Q: The target is the saposin-like type B domain-containing protein of Hexamita inflata: MFQLIYVMLSNEIFKIDLKCDVCVIVIDSVYAYVEDQDNEQAVTEYLGKVCEYIPQDLFNWCEQMIQTYYQVLIQEIVEGHPPYEICQSLTLC

The starting nanobody is: QVQLQESGGGLVQAGGSLRLSCAASGGKISKYLMGWFRQAPGKEREFVAASYAYSGLTYYADSVRGRFTISRDNAKNTVYLEMNSLKPEDTAVYYCAAGDPIAIFGRYLEDYLFWGQGTQVTVSS

The predicted pose of the binder on its target:
């Protein structure tokens, strides 16, 4: 069941819902792992390696997302904005 | 180390409802992806539901979507699984798990680091 859903979602749903969910999960993980999200350096260091934890099929997209929105992501996270609002402002949700 | 203890299992008639609880100690659930899995006799442990730490994002197995609801109470450090419209096929030991918040969709056993001992749910016809 899980593998079937993953295969069915990889080409079509990934371009719409999957990008939103992955963006939200990445930012959610910053708030879970980084004890002081006000610390821009700590957020920057985590974002620089977060895609290494993402499955191989999504790695390149994750890297492109981080690199494209790097400064905005750091600023929004340090300011404590909710993950869905951040990802919506990037038009990923 | 996070320790997890499930409760609320039991015997229920088909069509009935149960709410499982998973109390955590030794760590805060707000730092973890939380999930529920189940294992019927002679079968592999299978994914039921997951809830992400901060955003509230949730995922469900197709077999339980619309019938089961995962939720959290961070103040009580407890995760719940509300099970409605229960079927005999839902009979299993239900396990609570805490996992890596970066896991994508949180449906694989290897995404989870800490496990409870399980609580039996039996649905009679």
């Amino acid at each position: 069941m899980f593998q079937l859903i993953y295969v069915m979602l990889s080409n079509e749903i990934f371009k719409i819902d999957l990008k939103c969910d992955v963006c939200v999960i990445v930012i959610d993980s910053v708030y879970a792992y980084v004890e002081d999200q006000d610390n821009e350096q700590a957020v920057t260091e985590y974002l620089g390696k977060v895609c290494e934890y993402i499955p191989q099929d999504l790695f390149n997209w994750c890297e492109q997302m981080i690199q494209t929105y790097y400064q905005v992501l750091i600023q929004e996270i340090v300011e404590g904005h909710p993950p869905y609002e951040i990802c919506q402002s990037l038009t990923l949700c | 180390q996070v320790q997890l203890q499930e409760s609320g299992g039991g015997l229920v008639q088909a069509g009935g409802s149960l709410r499982l609880s998973c109390a955590a100690s030794g760590g805060k659930i707000s730092k973890y992806l939380m999930g529920w899995f189940r294992q019927a006799p002679g079968k592999e442990r299978e994914f039921v539901a997951a809830s992400y730490a901060y955003s509230g994002l949730t995922y469900y197995a197709d077999s339980v979507r619309g019938r089961f609801t995962i939720s959290r109470d961070n103040a009580k450090n407890t995760v719940y699984l509300e099970m409605n419209s229960l079927k005999p096929e839902d009979t299993a030991v239900y396990y609570c798990a805490a996992g890596d918040p970066i896991a994508i969709f949180g449906r694989y056993l290897e995404d989870y680091l800490f496990w409870g001992q399980g609580t039996q749910v039996t649905v009679s016809s």

A: All structures here are predicted, and each verdict on binding comes from scoring their interfaces, not from measurement.

Q: Numbering sequentially along each chain, what does the binder swap Arg107→Leu do?

A: Arg107, in CDR3, only grazes target Ile5 and Tyr6. The variant is predicted to bind better and becomes the incumbent. Leucine rests against target Val7 and Phe14, and the binder's framework gains contacts through Phe47 and Asp62. Removing a charge from this greasy patch may matter more than leucine's own packing.

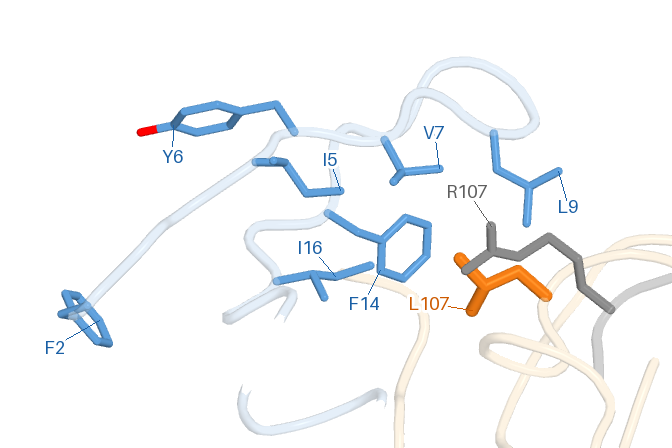
Arg107→Leu near target Val7 and Phe14, with the old side chain gray, the new one orange and target residues blue. Throughout, dashed lines are the polar contacts of just the one model drawn; a bond that most other predictions lack is treated as absent in the text.

Q: What about Ser55→Met/Tyr59→Trp/Ile102→Lys/Tyr108→Gly?

A: Ser55 and Tyr59 hydrogen-bond to target Asp28 and Asp21, respectively. Ile102 sits among target Ile25, Val26, Val50 and Ile54, and Tyr108 meets target Leu9. Predicted affinity decreases sharply, and no reliable pose emerges. Burying lysine's charge is a plausible cause, though no swap is isolated.

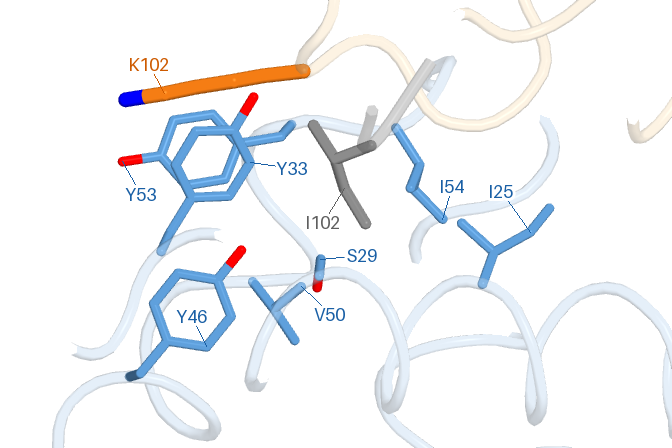
Ile102→Lys with target Ile25, Val50, Tyr53 and Ile54.

Q: And Tyr54→Phe?

A: This CDR2 tyrosine lies against target Tyr31 and Ala32, hydrogen-bonding to the former's backbone. Predicted affinity is about unchanged, so the incumbent stays. Phenylalanine keeps the packing and a backbone hydrogen bond to target Asp28, suggesting the hydroxyl is dispensable.

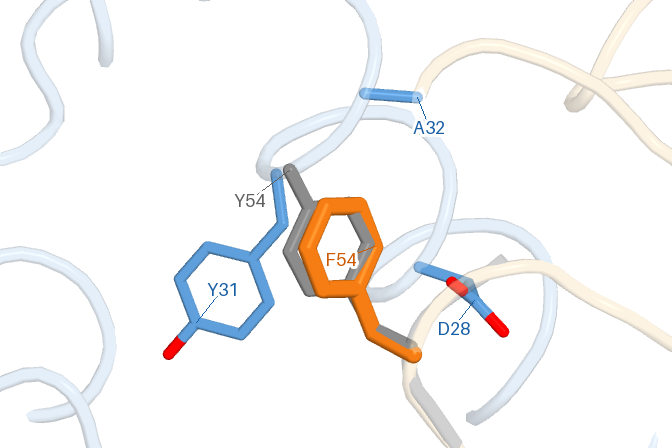
Tyr54→Phe with target Asp28, Tyr31 and Ala32.

Q: How does Tyr52→Arg fare?

A: Tyr52, in CDR2, leans on target Ile25. The variant is far inferior by the score. Arginine forms a salt bridge with target Asp28, but the bond from binder Tyr59 to target Asp21 disappears, along with some packing elsewhere. The new charge pair apparently cannot repay that disruption.

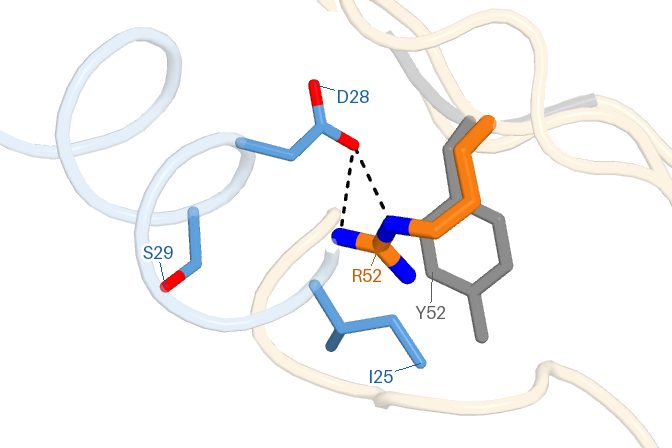
Tyr52→Arg with target Ile25, Asp28 and Ser29.

Q: What happens with Leu57→Ala?

A: Leu57, also in CDR2, covers target Asp21, Val24 and Ile25. The variant is predicted to bind much worse and cannot be placed with confidence. Alanine is probably too short to cover this stretch of helix.

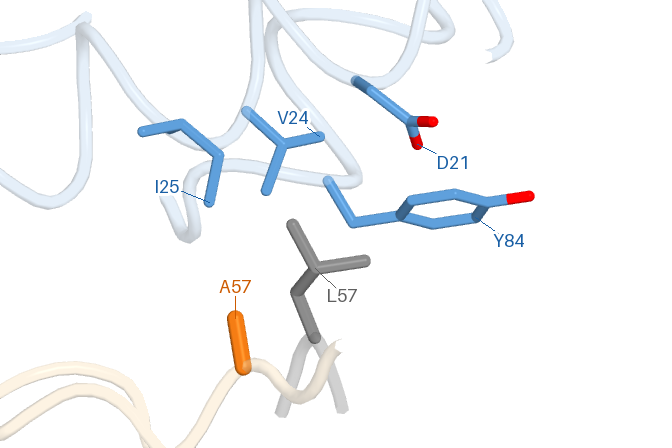
Leu57→Ala with target Asp21, Val24 and Ile25.

Q: And Pro101→Thr?

A: Pro101, in CDR3, touches target Ser29, Ala32 and Tyr33. The swap is computed to be strongly unfavorable. Threonine retains only Ala32, and binder Asp100 loses its hydrogen bond to target Tyr33. Proline's ring may both supply packing and hold the loop in shape.

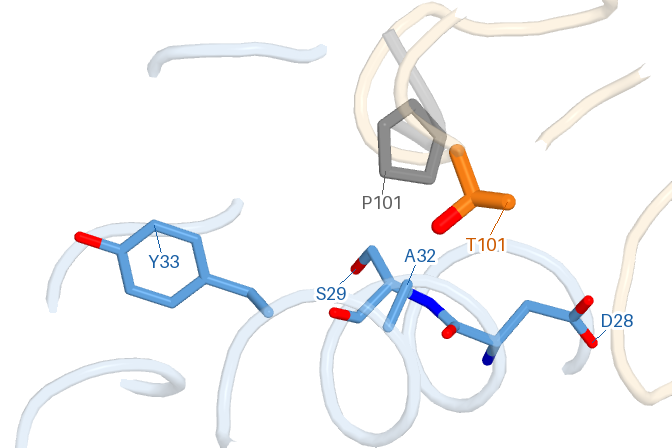
Pro101→Thr with target Ser29, Ala32 and Tyr33.

Q: What does Leu57→Tyr do?

A: It replaces the leucine lying across target Asp21, Val24 and Ile25. Predicted affinity decreases steeply, with no dependable pose. Since alanine also fares badly, the site seems to need an intermediate size, and an aromatic ring may crowd it.

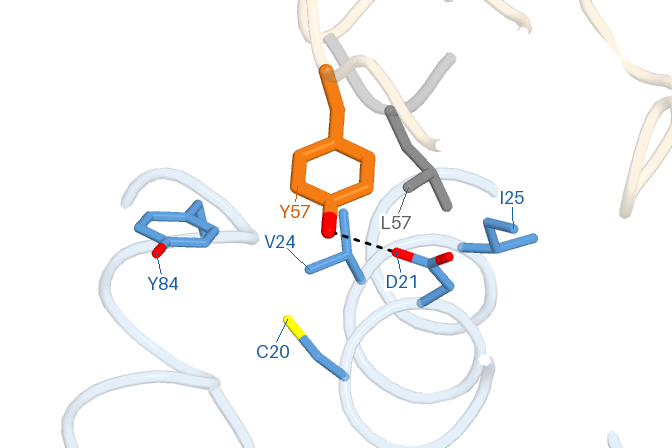
Leu57→Tyr with target Asp21, Val24, Ile25 and Tyr84.

Q: How about Tyr59→His/Pro101→Gly/Ile102→Tyr/Leu107→Val?

A: Tyr59 bonds to target Asp21, Pro101 and Ile102 nestle around target Ser29, and Leu107 meets target Val7 and Phe14. This variant is predicted to bind far worse. The binder shifts: His59 and Gly101 only skim the target, Val107 has no lasting contact, and Tyr102 lies against target Tyr33 and Tyr53. The ring may not fit isoleucine's pocket, but any of the swaps could contribute.

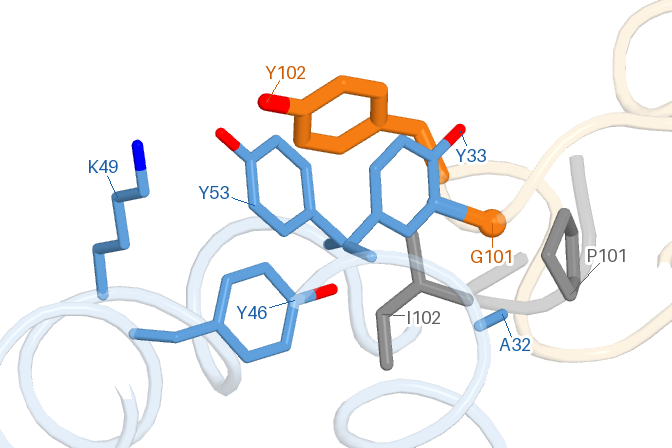
Pro101→Gly/Ile102→Tyr near target Tyr33 and Tyr53, with the old binder overlaid on the new pose.

Q: And Ala103→Thr?

A: Ala103, in CDR3, just brushes target Ile25. The variant is superior by the score, so Thr103 joins Leu107 in the incumbent. Threonine also just brushes Ile25, leaving the gain unexplained by contacts.

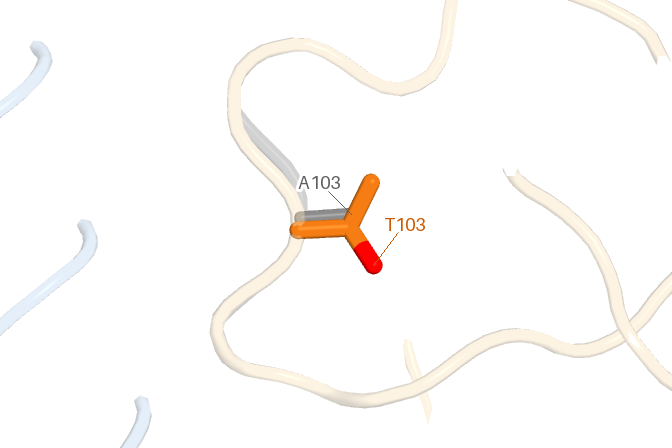
Ala103→Thr, with no target residue near enough to draw.

Q: What about Pro101→Ala?

A: In this incumbent, proline rests on target Ser29 and Ala32. Predicted affinity decreases greatly. Alanine keeps only Ala32, binder Ile102 loses target Val26 and Ser29, and binder Ala53 loses its backbone bond to target Asp28. These wider losses fit the idea that proline positions the loop.

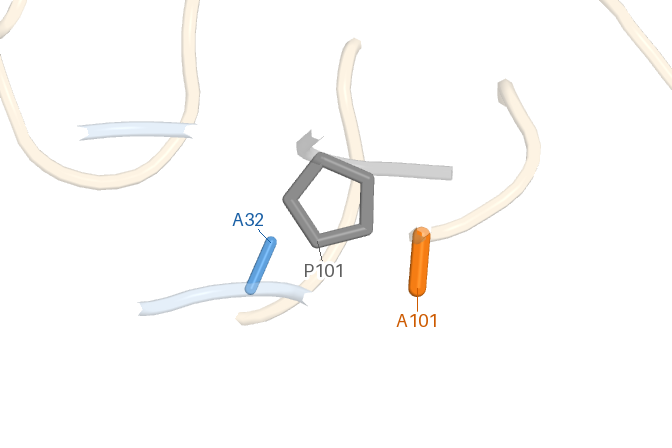
Pro101→Ala near target Ala32, with the old binder overlaid on the new pose.

Q: What comes of Tyr59→Ile?

A: Tyr59, in CDR2, hydrogen-bonds to target Asp21. The swap is computed to be highly unfavorable. Isoleucine cannot make that bond and hardly reaches target Ile25. The pose moves, and binder Pro101 and Ile102 both lose target Ser29, so tyrosine may help set the binder's orientation.

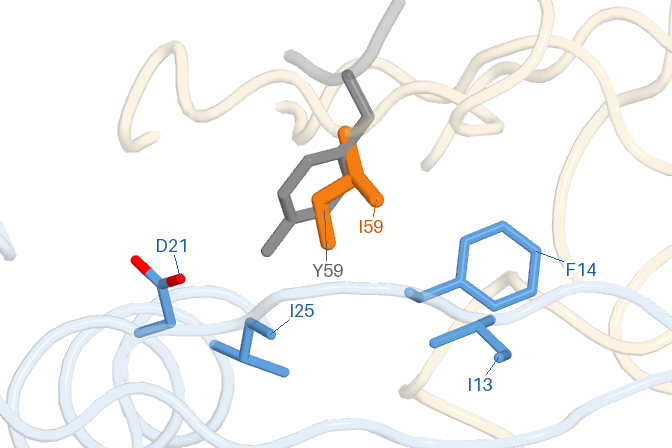
Tyr59→Ile with target Asp21 and Ile25.

Q: And Ser30→Leu/Tyr54→His/Gly99→Ala/Ile104→Leu?

A: Ser30, in CDR1, grazes target Ala32, and Tyr54 contacts target Asp28, Tyr31 and Ala32. In CDR3, Gly99 has no stable partner, while Ile104 meets target Ile25, Ile54, Pro55 and Leu58. Predicted affinity increases, and all four swaps enter the incumbent. Leu104 trades target Leu58 for Val22, His54 keeps the ring's packing, and Leu30 and Ala99 add no contacts. Binder Ser63 gains a hydrogen bond to target Glu12. A snugger hydrophobic fit is possible, but no single swap can take the credit.

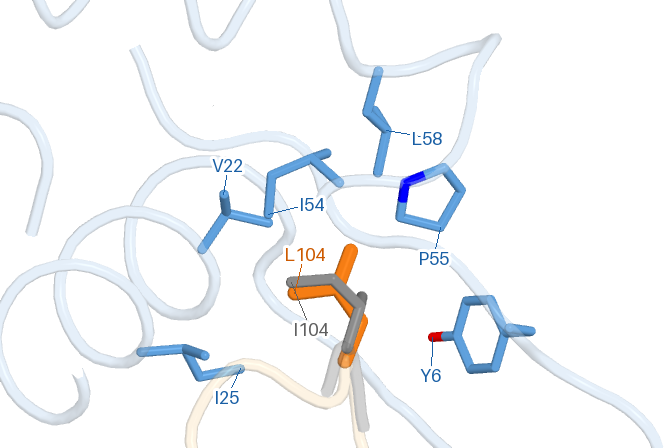
Ile104→Leu with target Val22, Ile25, Ile54, Pro55 and Leu58.

Q: How does Leu107→Gly fare?

A: Leu107 still lies against target Val7 and Phe14. The variant is roughly level by the score, and the incumbent keeps leucine. Glycine gives up that packing but makes a backbone hydrogen bond to target Ser10. That bond may compensate, or the earlier gain may have come mainly from removing arginine.

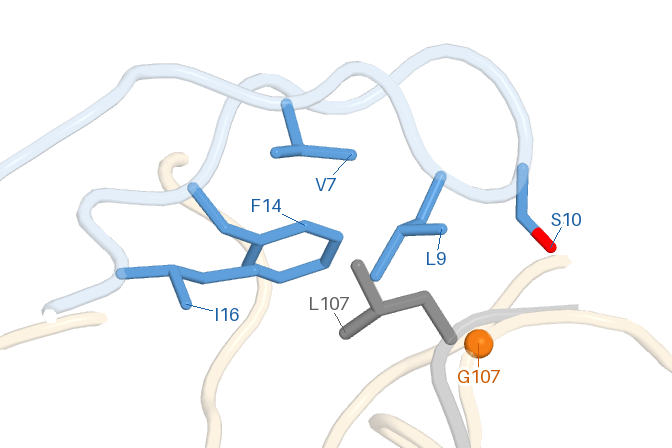
Leu107→Gly with target Val7, Ser10 and Phe14.

Q: What about Asp100→Gly?

A: Asp100, in CDR3, now makes only glancing contact with target Tyr33. The variant is predicted to bind much worse. Glycine's contact is similarly faint, while binder Asp62 and Ser63 lose their bonds to target Glu12 and binder Phe105 gains packing. Local contacts do not explain the drop, though glycine may loosen the loop.

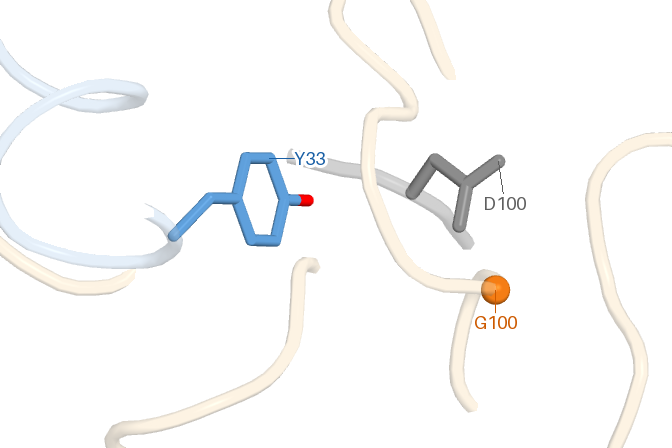
Asp100→Gly with target Tyr33.

Q: And His54→Tyr/Asp100→Gly/Pro101→Leu/Ile102→Pro?

A: His54, Asp100 and Pro101 face the target helix from Asp28 to Tyr33, and Ile102 sits among target Val26, Ser29, Val50, Tyr53 and Ile54. The variant is inferior by the score. Tyr54 regains its bond to the backbone of target Tyr31, but Leu101 keeps only target Ser29, and Pro102 only target Ser29 and Tyr53. Lost hydrophobic packing probably contributes. The drop is smaller than for Asp100→Gly alone, so the effects do not appear simply to accumulate.

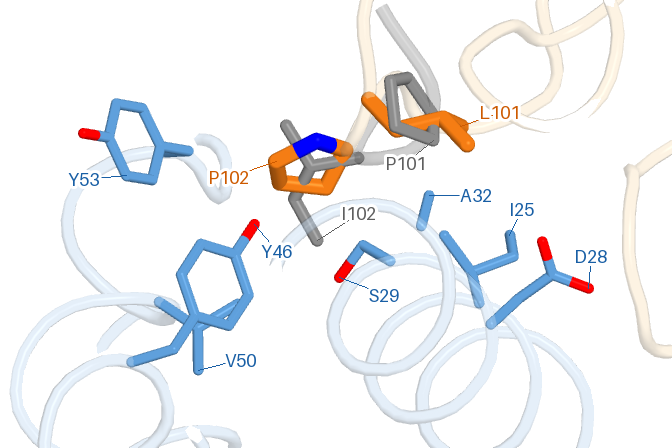
Pro101→Leu/Ile102→Pro with target Ser29, Val50 and Tyr53.

Q: What does Tyr59→Leu/Leu104→Tyr/Phe105→Lys/Tyr108→Ile do?

A: Tyr59 bonds to target Asp21, Leu104 and Phe105 cover a patch including target Ile16, Val22 and Ile25, and Tyr108 meets target Leu9. The combination is computed to be very unfavorable, leaving no trustworthy pose. Removing the hydroxyl at 59 or putting bulk and charge on the nonpolar patch could each be responsible.

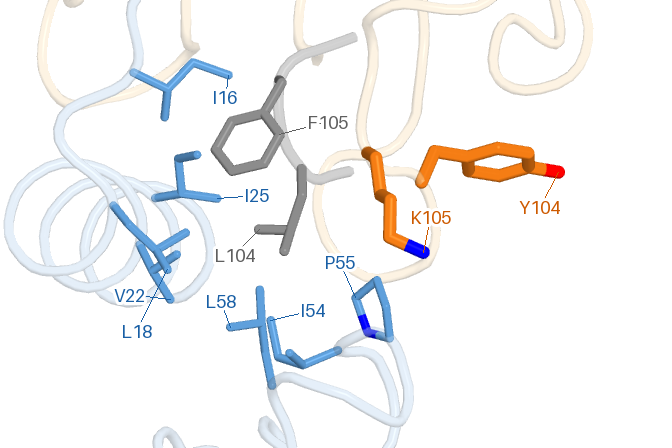
Leu104→Tyr/Phe105→Lys near target Ile16, Val22 and Ile25, with the variant overlaid on the earlier design's pose.

Q: How about Leu30→Val/Leu57→Met/Tyr59→Lys/Leu107→Met?

A: Leu30 skims target Ala32, Leu57 and Tyr59 converge on target Asp21, and Leu107 touches target Val7 and Phe14. Predicted affinity decreases sharply. Val30 and Met57 keep their predecessors' contacts and Met107 meets target Leu9 and Phe14, but Lys59 scarcely engages Asp21 despite its opposite charge. Binder Leu104 also loses target Ile25 and Ile54. Losing Tyr59 is a likely contributor, though it is not isolated here.

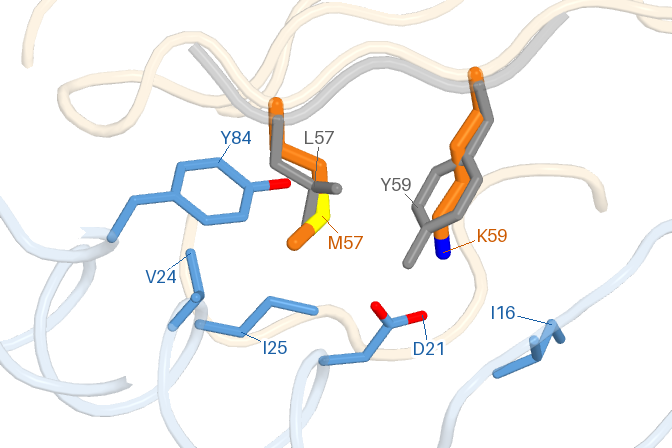
Leu57→Met/Tyr59→Lys with target Asp21, Val24, Ile25 and Tyr84.

Q: And Ala53→Tyr/His54→Trp/Pro101→Ser/Thr103→Ile?

A: The backbones of Ala53 and His54 bond to target Asp28, Pro101 rests on target Ser29, Ala32 and Tyr33, and Thr103 brushes target Ile25. The variant is far inferior by the score, and its placement is uncertain. Large rings may crowd CDR2 while losing proline relaxes CDR3, but these effects cannot be separated.

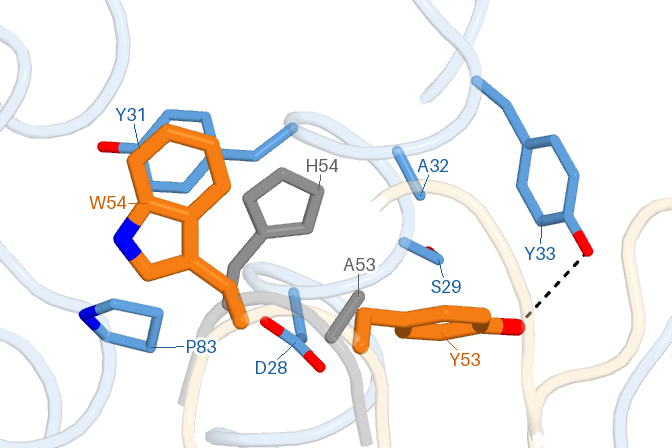
Ala53→Tyr/His54→Trp with target Asp28, Tyr31 and Ala32.

Q: Which design is best overall?

A: The incumbent carrying Ser30→Leu/Tyr54→His/Gly99→Ala/Ala103→Thr/Ile104→Leu/Arg107→Leu is predicted to bind far better than the start, with a confidently modelled interface. Its sequence is: QVQLQESGGGLVQAGGSLRLSCAASGGKILKYLMGWFRQAPGKEREFVAASYAHSGLTYYADSVRGRFTISRDNAKNTVYLEMNSLKPEDTAVYYCAAADPITLFGLYLEDYLFWGQGTQVTVSS

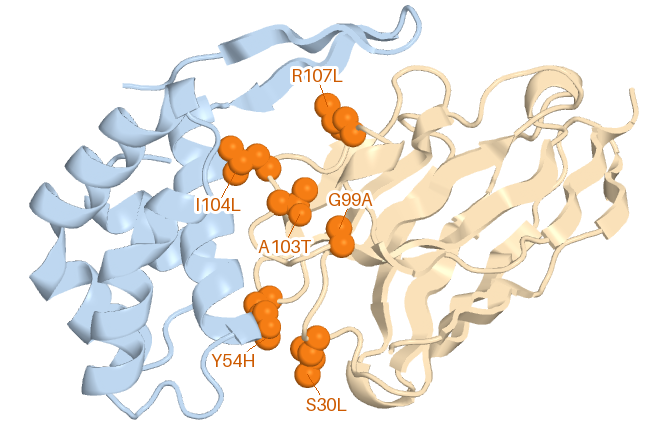
The final complex, with the target pale blue, the binder pale orange and side chains that differ from the start as orange spheres.

Q: What does this target want from a binder?

A: The predictions favor hydrogen bonds to the target's helical aspartates, with closely fitted nonpolar packing alongside. In CDR2, that means Tyr59 reaching target Asp21, Ser55 and the neighboring backbone engaging target Asp28, Tyr52 on target Ile25, and a medium-sized hydrophobic residue, leucine, at 57. Binder position 54 accepts tyrosine, phenylalanine or, alongside other swaps, histidine.

In CDR3, they favor Pro101 against the helix, Ile102 in the pocket around target Val26 and Val50, and Leu104 and Phe105 around target Ile25. Asp100 and Thr103 are preferred despite little direct contact, while 107 takes leucine or glycine in place of arginine.

They disfavor alanine or tyrosine at 57, arginine at 52, glycine at 100, and replacing Tyr59 or Pro101. Lysine at 102 or 105 also looks risky, although that evidence comes only from combined swaps.